Side-chain swaps in a nanobody against a bacterial four-helix bundle

The target was a bacterial four-helix bundle protein, or possibly one domain of it.

Target sequence: MEIVRIVYHLTKNWPREEMYGLTAQIRRAAVSIPANLAEGVGRGGPGEIGRFAQIALGSLYELDTLLYLGVELKYVPQTEVMPVRDRLTTLAKRISSFIRYQEDRK

Starting nanobody: QVKLEESGGGLVQAGGSLRLSCAASGSVSSIFAVGWFRQAPGKEREFVADIYYIGDRTYYADSVKGRFTIYRDNYKNTVYLQMNSLKPEDTAVYYCNALLFDTMEYYWGQGTQVTVSS

In silico complex, binder last:
């Protein structure tokens, strides 16, 4: 998933002491988005697909918050984070539409 | 980017069968699901069937369940809709779409006409 690649790139040069701290949390939140979408399909049915898509959306908002913290801690400039946050806004809208679609065919 | 080409539409008598094809090219490894939708004149576009590439999970609209079968050819990057026991109310333009895993963006085909005569 493209957002995961971007997040790993953005965090590549963050302080080594964050490898098991903020860097790990950000990367885990990014990976959780596609992982939960896939798990919903694996469990089957529009109900489970929608439920796990909601969990994916939660991970997306966690990622957005953790990117803000990265800017506040000066690990990454705001100018590099802004395009990623724009992508997250778009992805959140698309996941929300996907959830609504699954609810409509339950 | 994904490009979709639908084929297999046409004119058929009630009770007959057609098989629609949706051939994907481009970034096909990113495809999460392919679905079929249809739109009759003066009506809203409606869901027909879809298939999720994880586990080949399929779902059908109630109006087509038991008559239509969606499946894919893992070798050809093509999704098929087998339509049996066709009725005049199945007359519509049929569209396939692909949902991409990385962006959750939909790509649509151009549509293929299915006409079922009495």
């Amino acid at each position: 998933m493209e957002i995961v690649r971007i997040v790993y790139h953005l965090t590549k040069n963050w302080p080594r002491e964050e490898m098991y701290g903020l860097t790990a949390q950000i990367r885990r939140a990014a990976v959780s988005i596609p992982a939960n979408l896939a798990e919903g399909v694996g469990r089957g049915g529009p109900g489970e697909i929608g439920r796990f898509a909601q969990i994916a959306l939660g991970s997306l908002y966690e990622l957005d918050t953790l990117l803000y913290l990265g800017v506040e801690l000066k690990y990454v400039p705001q100018t590099e984070v802004m395009p990623v946050r724009d992508r997250l806004t778009t992805l959140a809208k698309r996941i929300s539409s996907f959830i609504r679609y699954q609810e409509d065919r339950k | 980017q994904v490009k979709l080409e639908e084929s297999g539409g046409g004119l058929v008598q009630a009770g007959g069968s057609l098989r629609l094809s949706c051939a994907a090219s481009g970034s096909v490894s990113s495809i999460f699901a392919v679905g079929w939708f249809r739109q009759a004149p003066g009506k809203e576009r409606e869901f027909v069937a879809d298939i999720y590439y994880i586990g080949d999970r399929t779902y059908y609209a109630d109006s087509v369940k038991g008559r239509f079968t969606i499946y894919r050819d893992n070798y050809k990057n093509t999704v098929y809709l087998q339509m049996n026991s066709l009725k005049p109310e199945d007359t519509a333009v049929y569209y396939c779409n692909a949902l991409l895993f990385d962006t959750m963006e939909y790509y649509w085909g151009q549509g293929t006409q299915v006409t079922v005569s009495s």

The site on the target combined a nonpolar helical surface (P34, L37, A38, V41, I49, L91, F98) with the G44–G45 loop, the N-terminus and polar residues including R94, Y101 and R105. Both chains were numbered sequentially, without an antibody numbering scheme. All structures and outcomes below were computed by a model, and though plausible, none was checked by experiment.

Trial 1 combined G55→L in the binder's CDR2 with L100→D in CDR3, and predicted affinity fell. Neither original residue had a steady contact with the target, and the variant could not be placed reliably, so contacts did not explain the loss. Removing a flexible glycine or introducing a charge may have disturbed the loops. The starting sequence remained the working design.

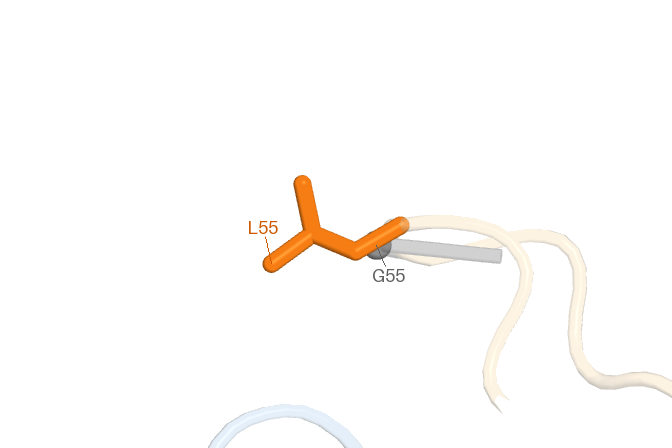
G55→L, with no target residue near enough to draw; in the close-ups, old side chains are gray, new ones orange and target residues blue. Only one of the repeated predictions is pictured each time, with dashes for its possible hydrogen bonds; the text goes by what most predictions agree on, which may be fewer bonds.

Trial 2, T103→G with E105→D in CDR3, gave a large predicted loss. Both positions had held target R94, T103 through a backbone hydrogen bond and E105 through packing and a salt bridge. The variant's placement was uncertain. Glycine may have loosened the loop, or the shorter aspartate may have fallen short of the arginine. Neither swap was kept.

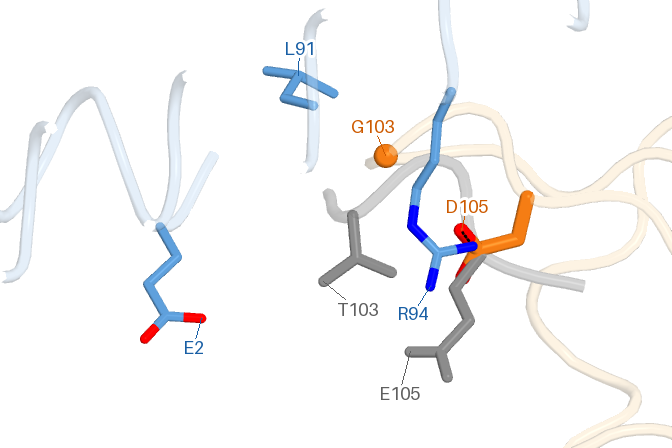
T103→G and E105→D, with target E2, L91 and R94.

In trial 3, F32→T in CDR1 and F101→Y in CDR3 were predicted to be very harmful and were discarded. Binder F32 had rested on target V41, and binder F101 on target P34 and L37. No dependable complex emerged. Threonine offered less nonpolar surface, while tyrosine added a hydroxyl that this greasy patch may have been unable to satisfy.

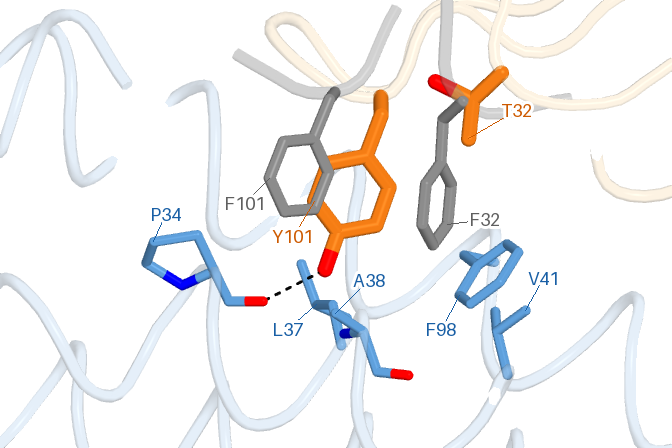
F32→T and F101→Y, with target P34, L37, A38, V41 and F98.

Trial 4 paired D50→E with Y59→I in CDR2, for a predicted gain. Like the aspartate, E50 formed a hydrogen bond with target Y101 and a salt bridge with target R105. Y59 had hydrogen-bonded to the backbone of target G45 and lain against G45, P46 and I49, whereas I59 touched P46 and R105. The longer acid or the more compact hydrophobe may have fitted better around R105. Both entered the working design.

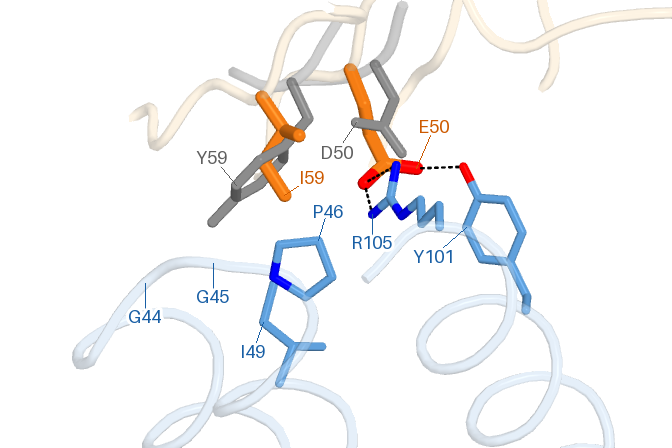
D50→E and Y59→I, with target G44, G45, P46, I49, Y101 and R105.

With F32→Y and L99→V in trial 5, predicted affinity dropped sharply. In the working design, F32 covered target L37 and V41, and CDR3 residue L99 met target F98. The model could not position the variant with confidence. A hydroxyl among nonpolar groups, or a valine too short to reach F98, could have been responsible. The pair was set aside.

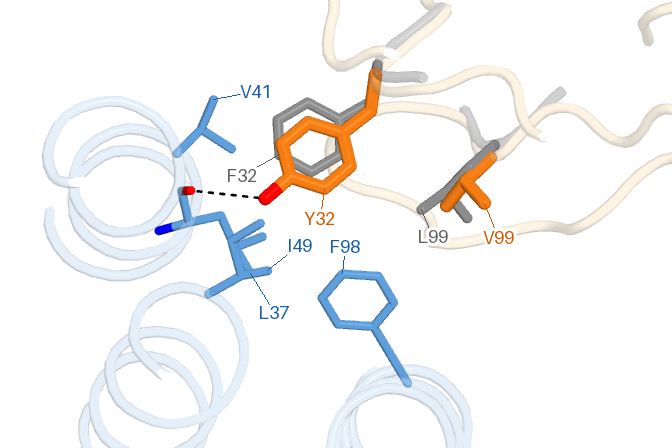
F32→Y and L99→V, with target L37, V41, I49 and F98.

Trial 6 introduced Y52→A and T103→E, a large predicted loss that was not carried forward. The ring of Y52, in CDR2, had contacted target V41, I49 and F98, and the residue had hydrogen-bonded to target Q102 and R105. Alanine could supply little of this, a likely cause, although the variant had no reliable pose and glutamate might also have upset the backbone bond from position 103 to target R94.

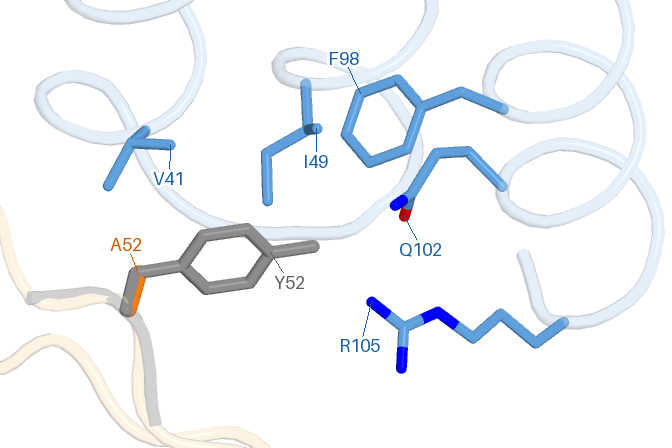
Y52→A, with the variant laid onto the earlier design's pose and target V41, I49, F98, Q102 and R105 drawn.

I59→F and M104→Q, in trial 7, were predicted to be strongly harmful. I59 had fitted against target P46 and R105, and CDR3 residue M104 against target L37, L91 and F98. The new arrangement was unresolved. Glutamine resembles methionine in length, but burying its polar amide would probably be costly, and phenylalanine may have crowded position 59. Both were rejected.

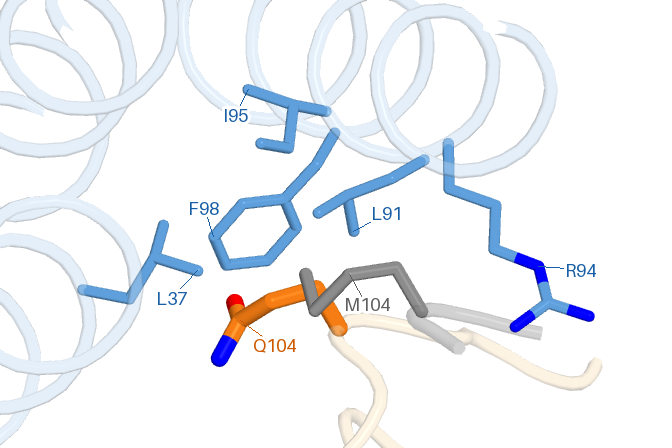
M104→Q, with target L37, L91, R94, I95 and F98.

Trial 8 tested E50→F with E105→Y, and predicted affinity fell steeply. The glutamates had formed salt bridges with target R105 and R94, respectively, and E50 had also bonded to target Y101. No trustworthy pose was found. Bulky, neutral rings could not replace the charge pairing, which plausibly explained the result, and the glutamates stayed.

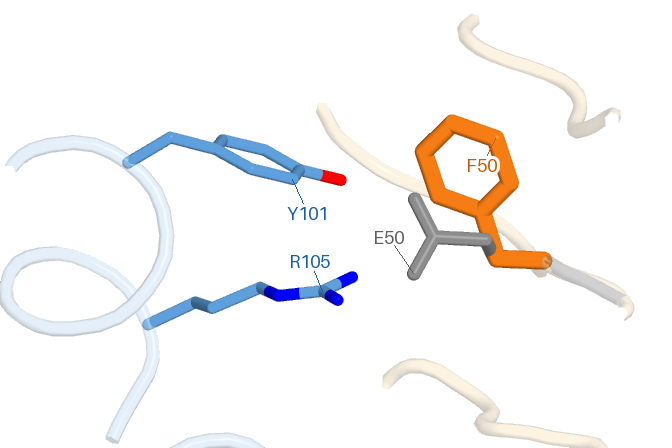
E50→F, with the variant laid onto the earlier design's pose and target Y101 and R105 drawn.

In trial 9, D102→E and T103→N in CDR3 were predicted to be helpful. D102 had touched target M1 and sat near the like charge of E2. E102 remained near that charge, but lay against both residues, hydrogen-bonded to their backbone and formed a salt bridge with target R5. N103 preserved the backbone bond to target R94. The new contacts pointed to glutamate's extra reach, though the swaps were not separated. The working design took both.

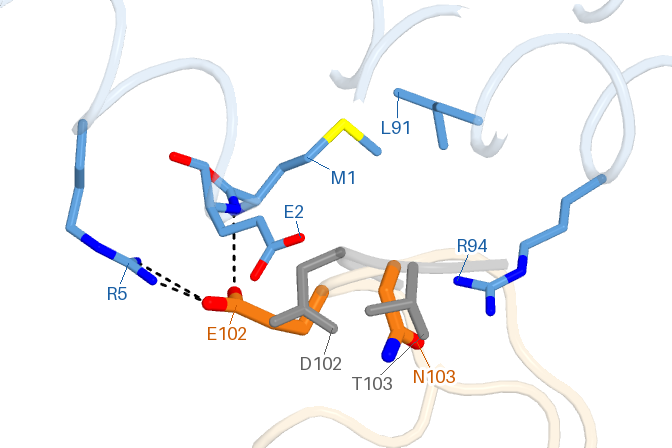
D102→E and T103→N, with target M1, E2, R5, L91 and R94.

Trial 10, R57→L in CDR2 with L99→M, produced a large predicted loss. R57 had hydrogen-bonded to the backbone of target V41 and G42 and touched G44; leucine made only packing contacts, with V41 and G44. M99 still met target F98, but binder F101 lost contact with target M1 and L37, and binder E102 no longer rested on M1. This suggested that CDR3 had shifted, perhaps around the methionine. The variant was dropped.

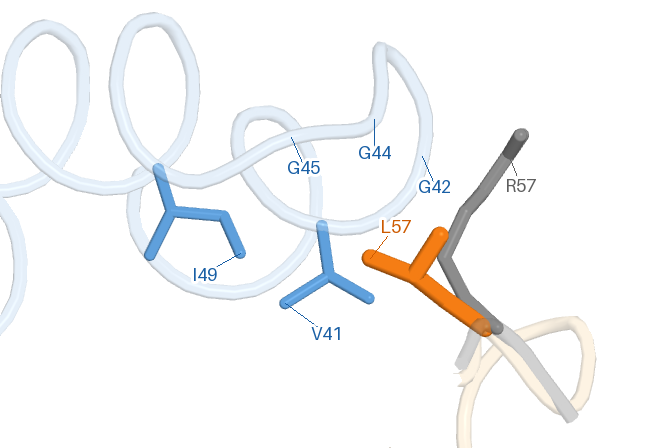
R57→L, with target V41, G42, G44, G45 and I49.

For R57→N and E102→S in trial 11, predicted affinity was again far lower, and the working design stood. The complex could not be modelled confidently. Asparagine may have been too short for the target backbone at V41 and G42 that R57 had reached, while serine lacked the length and charge with which E102 had engaged target R5.

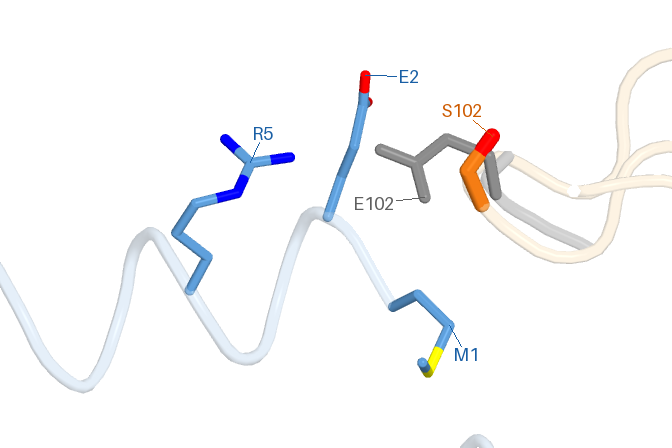
E102→S, with target M1, E2 and R5.

Trial 12 combined F32→L with I54→V in CDR2 and was predicted to be very harmful. F32 had covered target L37 and V41, and I54 had covered A38 and V41. The variant's position was uncertain, but as both replacements were smaller and still nonpolar, poorer filling around V41 was a reasonable inference. Neither was retained.

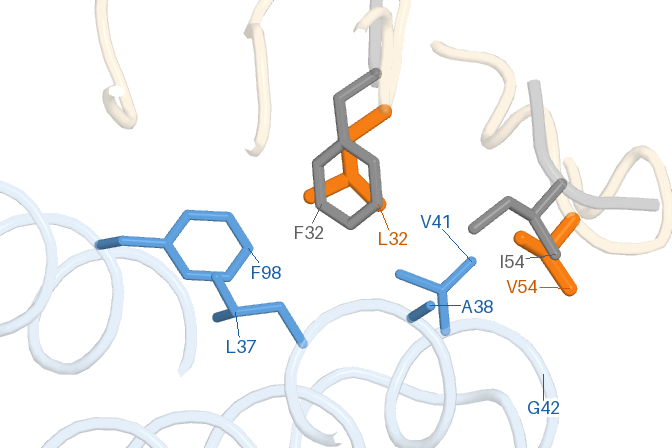
F32→L and I54→V, with target L37, A38, V41, G42 and F98.

In trial 13, V34→T in CDR1 and R57→L gave a predicted gain, and both joined the working design. Binder position 34 had no steady target contact before or after, so any effect was presumably indirect. L57 again exchanged arginine's backbone hydrogen bonds for packing against target V41 and G44. Those bonds therefore appeared dispensable, and L99→M became the likelier cause of the loss in trial 10, although T34 might have compensated here.

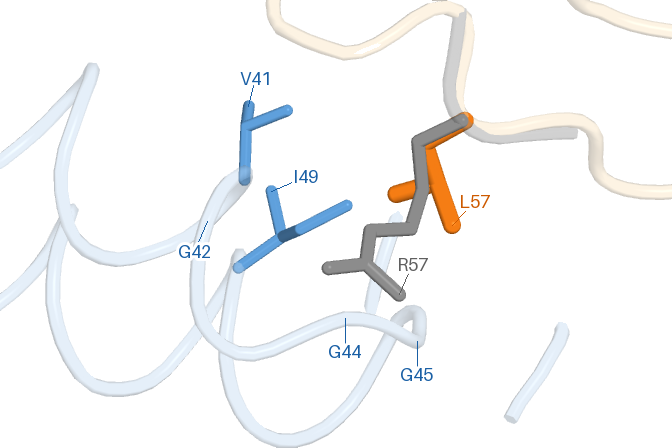
R57→L, with target V41, G42, G44, G45 and I49.

Trial 14 paired L99→F with E102→Y, for a large predicted loss, and neither was adopted. No convincing pose was obtained. Phenylalanine may have been too bulky where L99 had met target F98, and tyrosine could not reproduce the salt bridge from E102 to target R5.

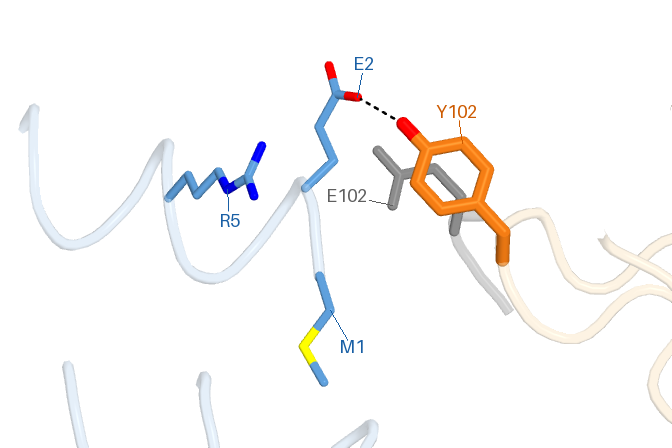
E102→Y, with target M1, E2 and R5.

With L57→K and E102→D in trial 15, predicted affinity fell. Lysine kept the contact with target V41 and gained a hydrogen bond to the G42 backbone, but no longer lay against G44. D102 only grazed target M1 and E2 and lost the salt bridge to R5. As in trial 9, the length of the acid seemed to matter, though lysine may have contributed. The working design was unchanged.

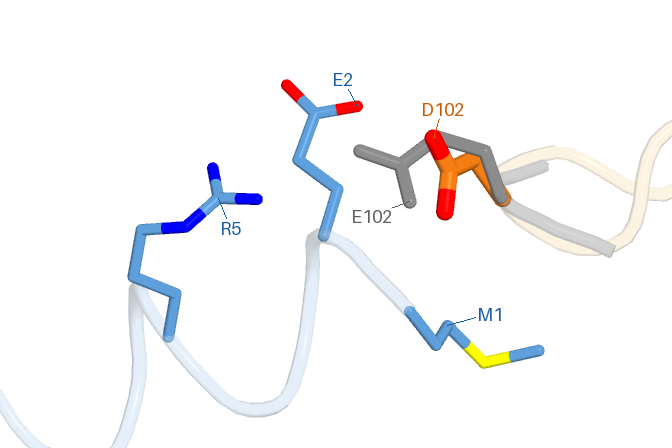
E102→D, with target M1, E2 and R5.

Trial 16, E50→Q with F101→Y, was predicted to be strongly harmful and was rejected. The model gave no reliable placement. Glutamine kept the size of E50 but removed the charge that had paired with target R105. Tyrosine added a hydroxyl where binder F101 had met target M1, P34 and L37. Either small change could have been enough.

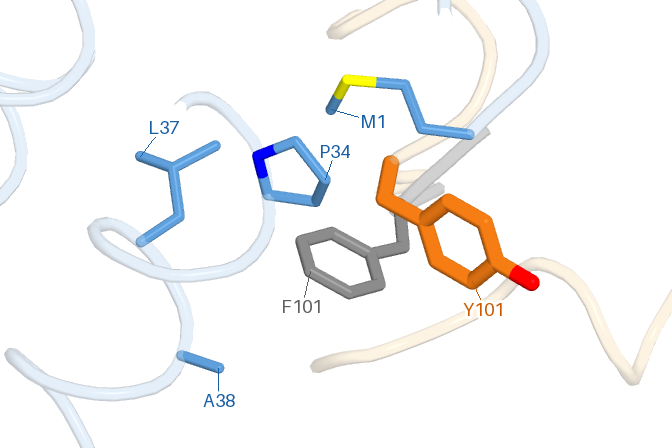
F101→Y, with the variant laid onto the earlier design's pose and target M1, P34, L37 and A38 drawn.

In trial 17, I54→F and I59→M brought a large predicted loss. F54 still contacted target A38 and V41, and M59 added G45 to the contacts with P46 and R105. Elsewhere, however, binder framework residue F37 left target Y101, Y52 lost its hydrogen bond to target R105, and E102 lost its backbone-to-backbone bond with target E2. The larger or longer side chains may have displaced the whole nanobody. Neither was kept.

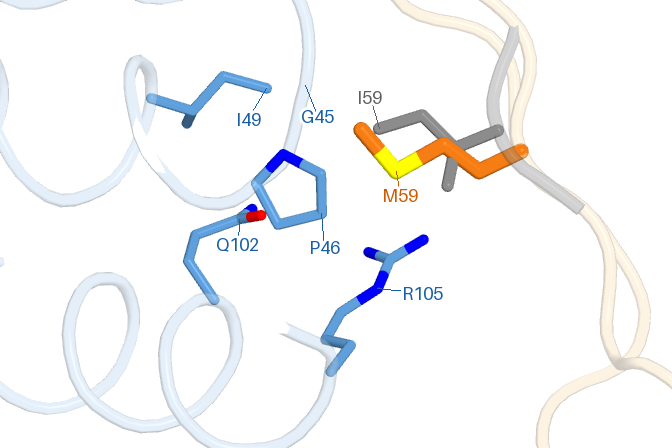
I59→M, with target G45, P46, I49, Q102 and R105.

The best design was that of trial 13, carrying V34→T, D50→E, R57→L, Y59→I, D102→E and T103→N. It showed a large predicted gain over the start, with a confidently modelled interface.

Final sequence: QVKLEESGGGLVQAGGSLRLSCAASGSVSSIFATGWFRQAPGKEREFVAEIYYIGDLTIYADSVKGRFTIYRDNYKNTVYLQMNSLKPEDTAVYYCNALLFENMEYYWGQGTQVTVSS

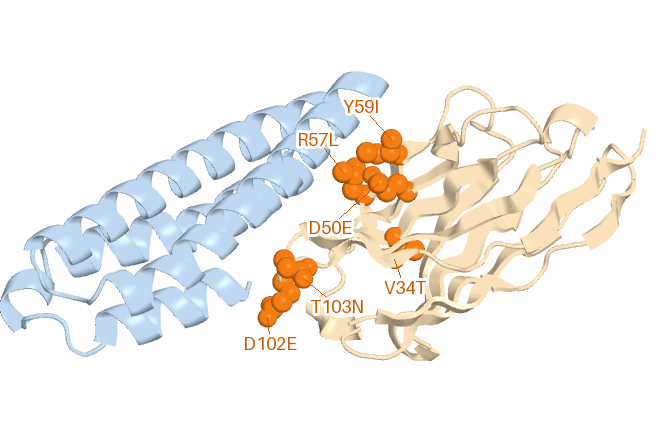
The whole final complex, with the target pale blue, the binder pale orange and side chains that differ from the start as orange spheres.

For this target, the predictions favored closely fitted nonpolar side chains at the center of the interface. Binder F32, I54 and L57 surrounded target V41, F101 covered P34 and L37, L99 and M104 met F98, and I59 rested on P46. Binder Y52 linked this surface to target Q102 and R105, and framework F37 supported target Y101. Around the edge, the predictions favored glutamates at binder positions 50, 102 and 105, facing target R105, R5 and R94, respectively. Position 103 bonded through its backbone, as either threonine or asparagine.

The predictions disfavored shortening or neutralizing those acids, adding hydroxyls or amides at positions 32, 101 and 104, shrinking Y52, and resizing the fitted hydrophobes at 32, 54 and 99. Because every trial changed two residues, these preferences remained inferences from pairs of swaps.